# Fitting a minibinder to an HxlR-type protein

The binder covers a largely nonpolar patch of helices and adjoining loops, edged with charged side chains, on an HTH hxlR-type domain-containing protein from Chitinophagaceae. It is 65 residues long and meets this surface with its second and third helices and the loop between them.

Target: MVCPGEKIYDCKRQLLAIQDTLDIIGGKWKVTILGCLAMGGKRFMDLQRELAGIGPKMLSRELHELEMNGLIRKEEEGKYEMTAYSDSLKPVIQVLAEWGTQHRVKVMSMQ

Starting binder: PSKREVIDEILEEPDPDRATRLYYIYGFLNSGSGPGGLSQEEQREMFAEFRRLLDEKVAAEAAAQ

Here is the predicted structure of the unmutated complex.
């Protein structure tokens, strides 16, 4: 239950937290950037080359937001690296995969 | 499933940009040194194989015009 608990004001905080989570994982690029960095630290130009179709302004914005959320850090040599905290997203994505798999089965059965 | 079987499954996607994004999601979820996780070196080796096979597929499709 999303709004469990004893106080209504905790409900609003949970709903805002869900929105923050969607702002991180709901886009085209943030999880993709993390996947690219799973191979090791990379500089801006390396990421841009490997993420075909991303423009430099968009990549700059995505990297900034990932940094502000503590999911990556920029090292002194200009390389971006995942933080240990980024591991905390994996169970969230795994729940999405579970639901999405069942959803695709349902949609296919409607044909 | 083997690493090659995973690559082959992802490459069934006809859009090379979408295939690449699917590969990166897989890589993120399987990162780390725990059981079942891929080390950074393993990730680089597997990505190199994925990229080589993707480029070959794209080149073959272009040549078939």
């Amino acid at each position: 239950m999303v709004c469990p608990g004893e106080k209504i004001y905790d409900c609003k905080r949970q709903l805002l937290a869900i929105q923050d989570t969607l702002d991180i994982i709901g886009g085209k690029w943030k999880v993709t950037i993390l996947g690219c960095l799973a191979m090791g630290g990379k500089r801006f130009m390396d990421l841009q080359r490997e993420l075909a179709g991303i423009g430099p302004k968009m990549l700059s914005r995505e990297l900034h937001e990932l940094e502000m959320n503590g999911l990556i850090r920029k090292e002194e040599e200009g390389k971006y690296e995942m933080t240990a905290y980024s591991d905390s997203l994996k169970p969230v994505i795994q729940v999405l995969a579970e639901w999405g798999t069942q959803h695709r089965v349902k949609v296919m059965s409607m044909q | 499933p083997s690493k090659r079987e995973v690559i082959d499954e992802i490459l069934e996607e006809p859009d090379p940009d979408r295939a690449t994004r699917l590969y990166y999601i897989y890589g993120f979820l399987n990162s780390g040194s725990g059981p079942g996780g891929l080390s950074q070196e393993e990730q680089r080796e597997m990505f190199a194989e994925f990229r080589r096979l993707l480029d070959e597929k794209v080149a073959a499709e272009a040549a078939a015009q």

However plausible they look, all structures and binding effects here are computed rather than measured. Each variant edits the parent sequence, meaning the best binder so far. Residues belong to the binder unless labelled as the target's.

## The face of helix 2

Q: G27 grazes target A38, and F28 lies against target L34, M82, S86, L89, K90 and I93. Does G27->A/F28->H improve affinity?

A: No, predicted affinity drops sharply, and no reliable pose emerges. Histidine may be too polar for this pocket, though the added methyl at 27 could also interfere.

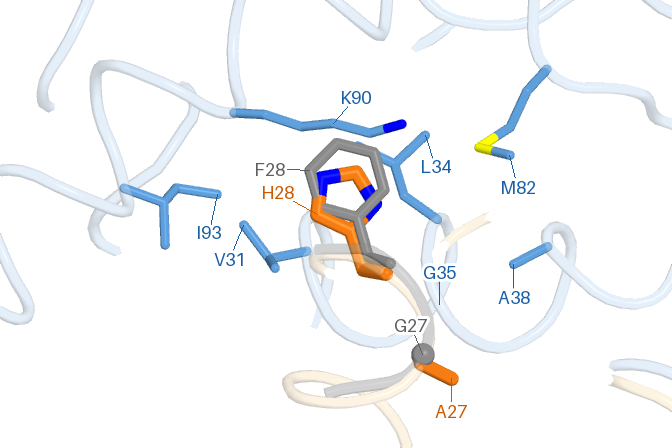
G27->A/F28->H overlaid on the parent's pose, with old side chains gray, new ones orange and target residues, including L34, A38 and M82, blue. The close-ups each come from a single predicted structure, whose polar contacts are dashed; a bond that most other predictions lack is treated as absent in the text.

Q: D17 brushes target A52, while Y24 covers target T32, G35, C36 and L51. Is it true that D17->E/Y24->F leaves binding unaffected?

A: No, predicted binding rises greatly, and this becomes the parent sequence. E17 settles against target A52, F24 adds target M39, and R21, F28 and F47 gain contacts too. Losing the hydroxyl may suit this nonpolar patch, but either edit could be responsible.

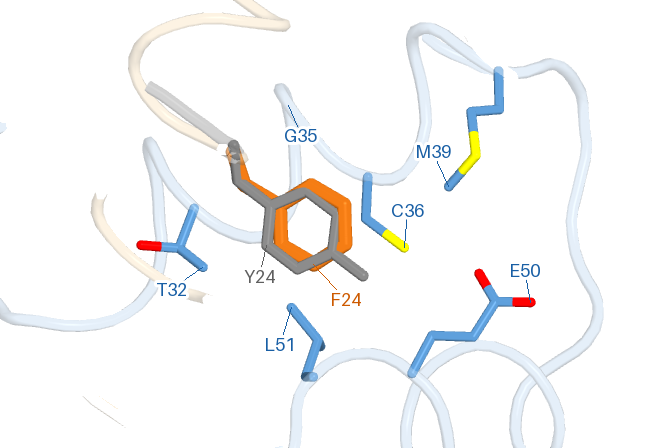
Y24->F among target T32, G35, C36, M39 and L51.

Q: F24 spans that patch, and F28's pocket now includes target V31. Could F24->L/F28->L weaken the interaction?

A: Yes, the modelled interaction is far weaker. L24 loses target M39 and L51, and L28 keeps only target L34 and M82. Leucine apparently cannot fill the space these rings cover.

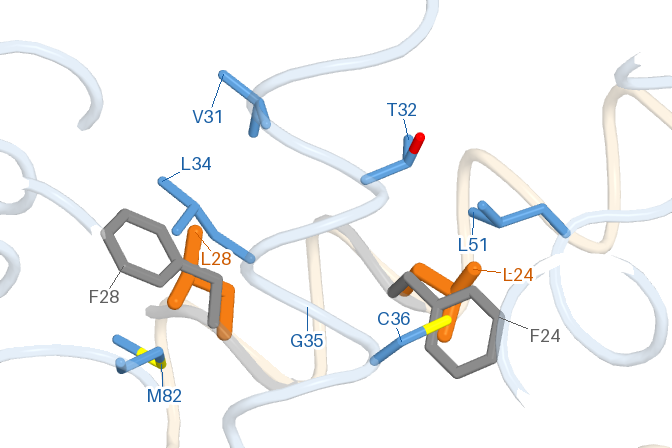
F24->L/F28->L near target L34, C36, L51 and M82.

## Helix 3 and its neighbours on helix 2

Q: Y23 has no lasting target contact, and Q40 rests on target M39 and G40. Can you tell whether Y23->F/Q40->R damages the interface?

A: No damage is predicted; binding holds about level, and the parent sequence stays. F23 remains uninvolved, while R40 adds a salt bridge to target E81 without evident benefit.

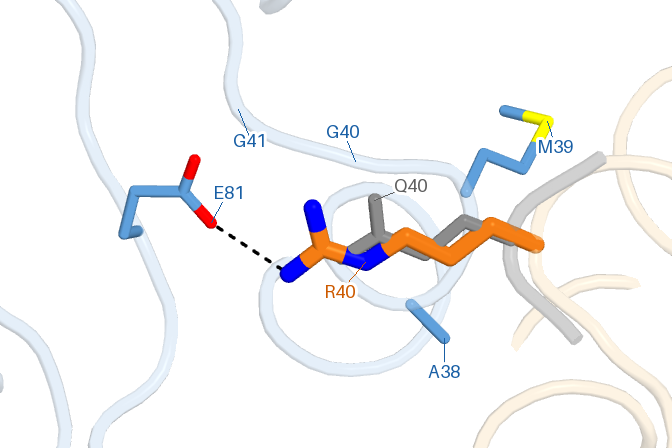
Q40->R near target M39, G40 and E81.

Q: R21 touches target W29, T32 and the like-charged K28, and Q40 meets target M39 and G40. What would you expect from R21->F/Q40->L?

A: Expect much weaker binding. F21 keeps the same partners without the repulsion, but L40 loses target G40, Q43 and R44 stop packing against target M39, and F28 loses target V31. These losses may outweigh any electrostatic relief.

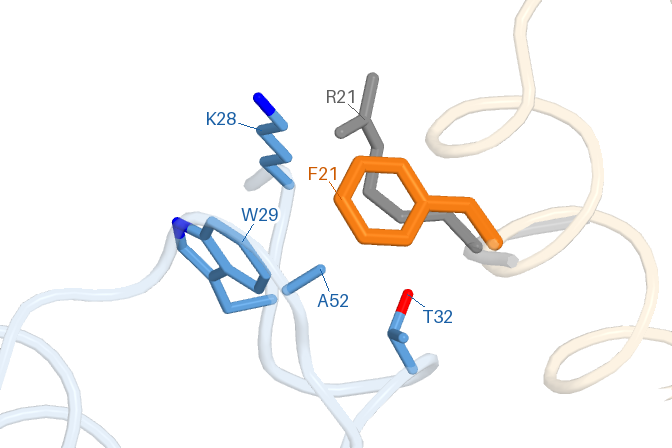
R21->F beside target K28, W29 and T32.

Q: R44 leans on target M39 and hydrogen-bonds to its backbone, while A48 has no steady partner. Does R44->Q/A48->D leave binding better or worse?

A: Worse, by prediction. Q44 only skims target M39 and K42, and D48 finds no partner. Glutamine is probably too short to keep the hydrogen bond.

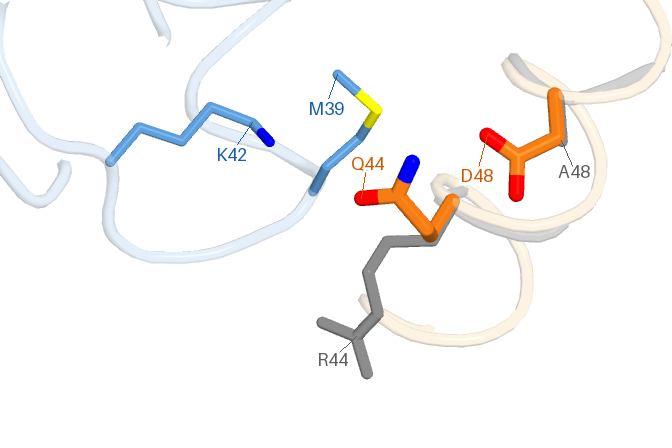
R44->Q/A48->D with target M39 and K42.

Q: F24 covers the patch around target C36, L29 touches target K90 and I93, and F47 meets target M39 and E50. Does F24->N/L29->Y/F47->W improve affinity?

A: No, computed affinity falls steeply, with no dependable pose. Small, polar asparagine seems ill suited to the patch, though the two bulkier replacements may also crowd the interface.

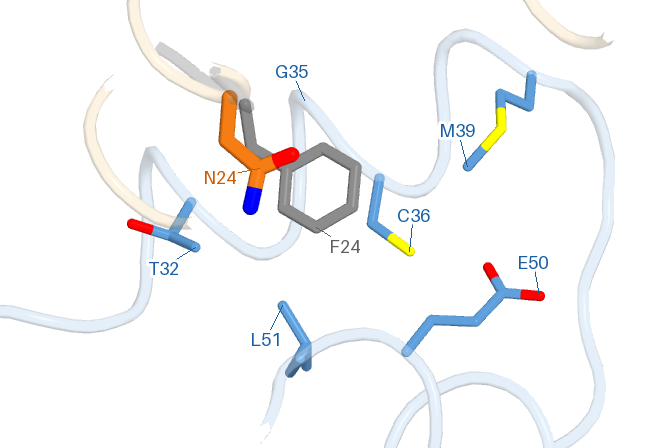
F24->N overlaid on the parent's pose, near target T32, C36 and L51.

Q: Loop residue G37 has no steady contact, Q40 touches target M39 and G40, and Q43 touches target A38 and M39. Would G37->K/Q40->R/Q43->M leave binding unaffected?

A: No, predicted binding rises, and all three edits enter the parent sequence. K37 stays free, R40 pairs with target E81, M43 rests on target M39, and F28 gains a backbone hydrogen bond with target K90. Since R40 brought no evident gain earlier, nonpolar M43 is a plausible contributor, though it is not isolated.

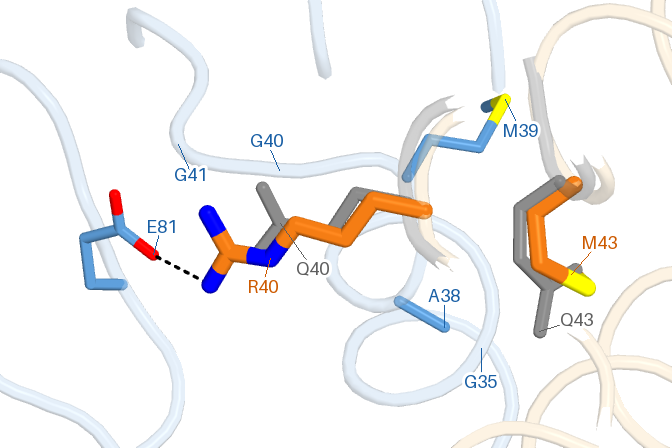
Q40->R/Q43->M near target A38, M39 and E81.

Q: E17 sits against target A52, and F47 against target M39 and E50. Could E17->D/F47->D weaken the interaction?

A: Yes, a large loss is predicted. Both aspartates scarcely reach the target, and F24 loses target M39. Replacing a ring with an acid probably strips nonpolar cover from that methionine and may repel target E50.

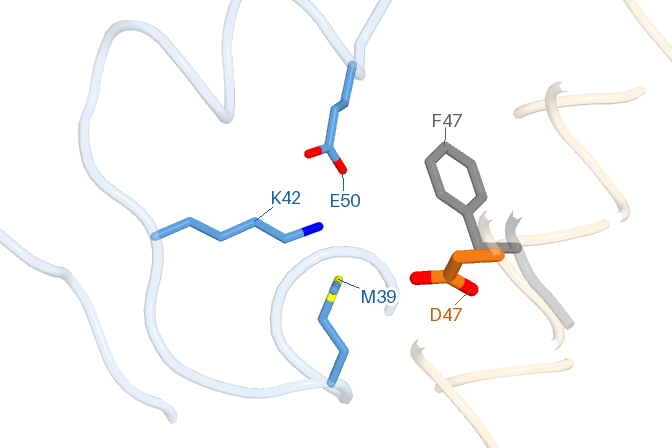
F47->D beside target M39, K42 and E50.

Q: F24 fills its nonpolar patch, and R40 bridges to target E81. Does F24->S/R40->K damage the interface?

A: Yes, modelled binding suffers badly. S24 retains only target T32, K40 lacks the salt bridge, and E17 and R21 lose contacts. The missing ring is the likeliest cause.

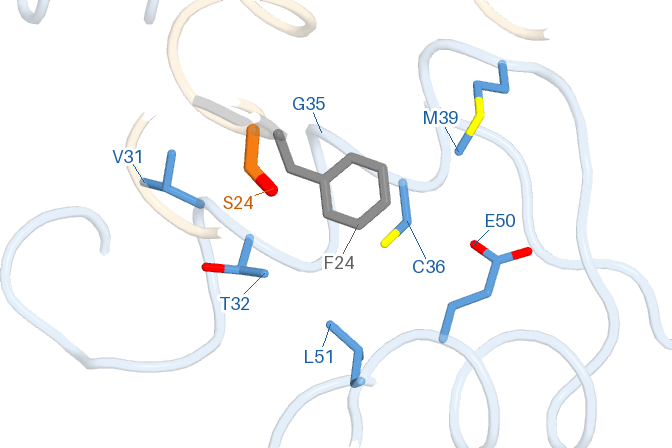
F24->S among target T32, C36, M39 and L51.

Q: Y23 still lacks a steady partner, while R40 contacts target M39, G40 and E81. What would you expect from Y23->F/R40->E?

A: Expect stronger binding; both edits join the parent sequence. F23 makes no lasting contact, E40 keeps target M39 and G40 without the salt bridge, and M43 gains target A38. The bridge appears dispensable, but the contacts do not clearly explain the gain.

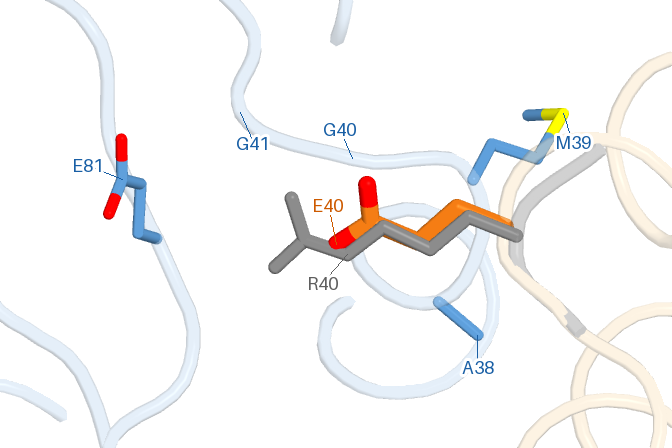
R40->E near target M39, G40 and E81.

## The centre and rim of the interface

Q: F24 lies across the patch around target C36, and M43 touches target A38 and M39. Does F24->P/M43->L leave binding better or worse?

A: Far worse, as computed. P24 reaches only target T32 and G35, L43 loses target M39, and E17 and R21 shed contacts. Besides removing the aromatic ring, proline probably distorts helix 2.

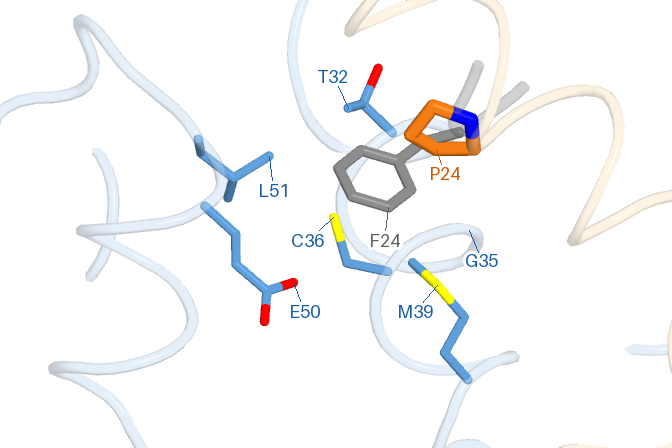
F24->P beside target T32, G35 and C36.

Q: E17 meets target A52, and R21 meets target K28, W29 and T32. Could you tell me whether E17->K/R21->L improves affinity?

A: It does not; predicted affinity drops. K17 only grazes target A52 and G53. L21 keeps its partners, but F28 loses target I93 and F47 loses target E50. Looser packing may again offset removing the like charge.

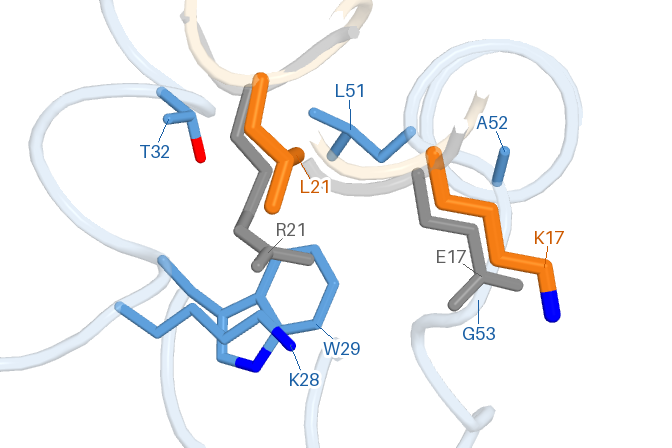
E17->K/R21->L near target K28, W29 and A52.

Q: L29 touches target K90 and I93, and E40 touches target M39 and G40. Is it true that L29->V/E40->D leaves binding unaffected?

A: No, binding is expected to drop. V29 trades target K90 for Q94, and D40 loses target G40. Shorter reach may explain this, as may both residues' weaker preference for helices.

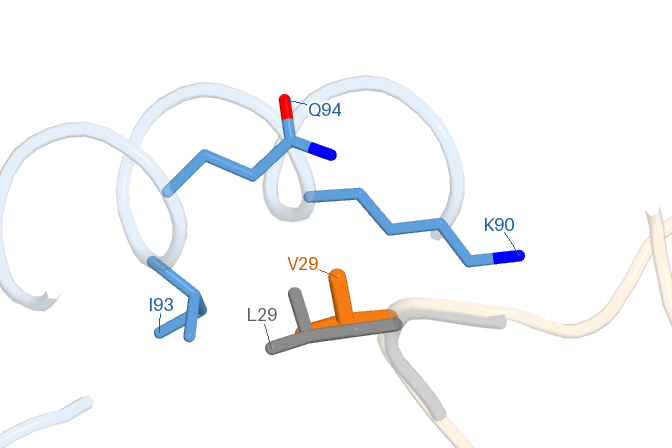
L29->V beside target K90, I93 and Q94.

Q: E17 rests on target A52, F28 occupies the pocket by target L34 and M82, and E40 meets target M39 and G40. Could E17->F/F28->I/E40->S weaken the interaction?

A: Yes, it is predicted to weaken greatly, and no trustworthy pose remains. Branched isoleucine may fit poorly where a flat ring sits, though the edits cannot be separated.

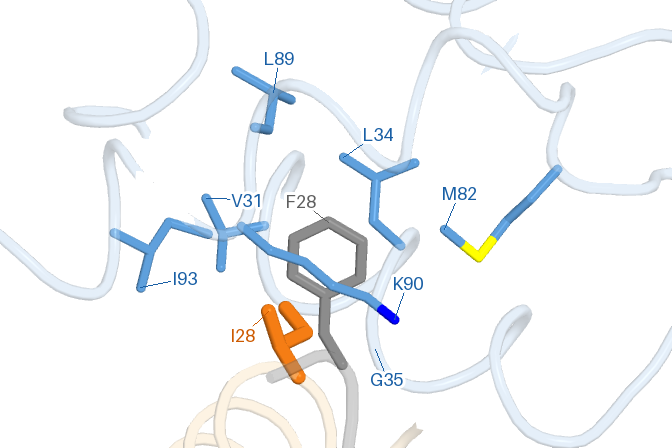
F28->I overlaid on the parent's pose, near target L34, M82 and I93.

Q: F24 reaches target T32, G35, C36, M39 and L51, while E40 touches target M39 and G40. Would F24->L/E40->L damage the interface?

A: Yes, predicted binding suffers heavily. L40 keeps its partners, but L24 again misses target M39 and L51, and M43 loses target A38. With F28 intact here, leucine looks insufficient at 24.

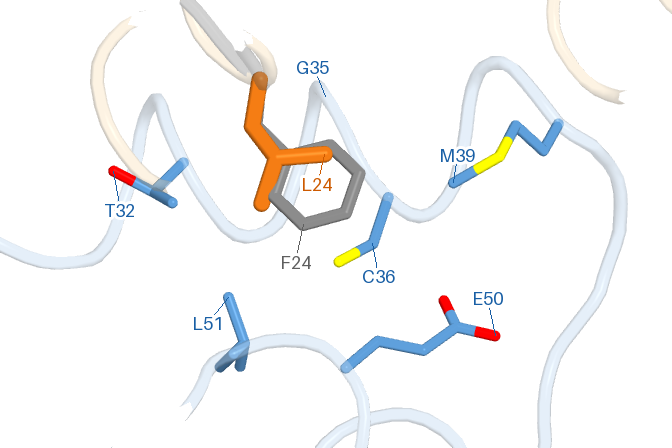
F24->L among target C36, M39 and L51.

Q: F24 and E40 hold those same contacts in the parent sequence. What would you expect from F24->N/E40->D?

A: Expect far weaker binding. As in the other N24 variant, no convincing pose forms, suggesting that the patch tolerates a small polar amide poorly, although D40 may contribute.

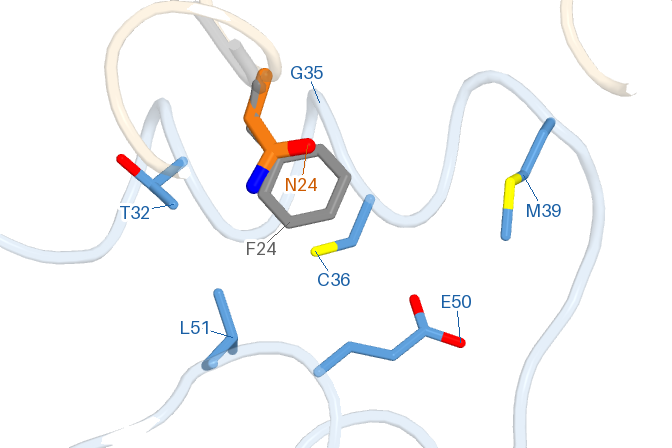
F24->N overlaid on the parent's pose, with target G35, C36 and M39.

## The whole interface

The best design carries D17->E/Y23->F/Y24->F/G37->K/Q40->E/Q43->M and is predicted to bind far better than the start, with a confidently modelled interface.

Final binder: PSKREVIDEILEEPDPERATRLFFIYGFLNSGSGPGKLSEEEMREMFAEFRRLLDEKVAAEAAAQ

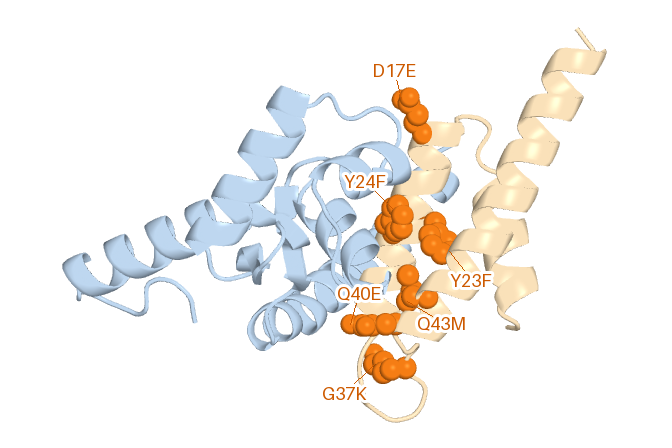
The final complex, with the target pale blue, the binder pale orange and side chains that differ from the start as orange spheres.

Because edits always come in groups, preferences at single positions are inferences. The predictions favor two phenylalanines on helix 2: F24 across target T32, G35, C36, M39 and L51, and F28 in the pocket lined by target V31, L34, M82, L89 and I93. Around them, they favor side chains with enough reach, namely E17, R21 and L29.

On helix 3, they favor surrounding target M39 with nonpolar M43, aromatic F47 and R44, which hydrogen-bonds to its backbone. Position 40 accommodates a long polar side chain of either charge and appears to need no salt bridge.

The changes to avoid, by these predictions, are smaller or more polar replacements for the rings at 24, 28 and 47, proline within helix 2, shortened side chains at the rim, and a hydrophobic residue in place of R21.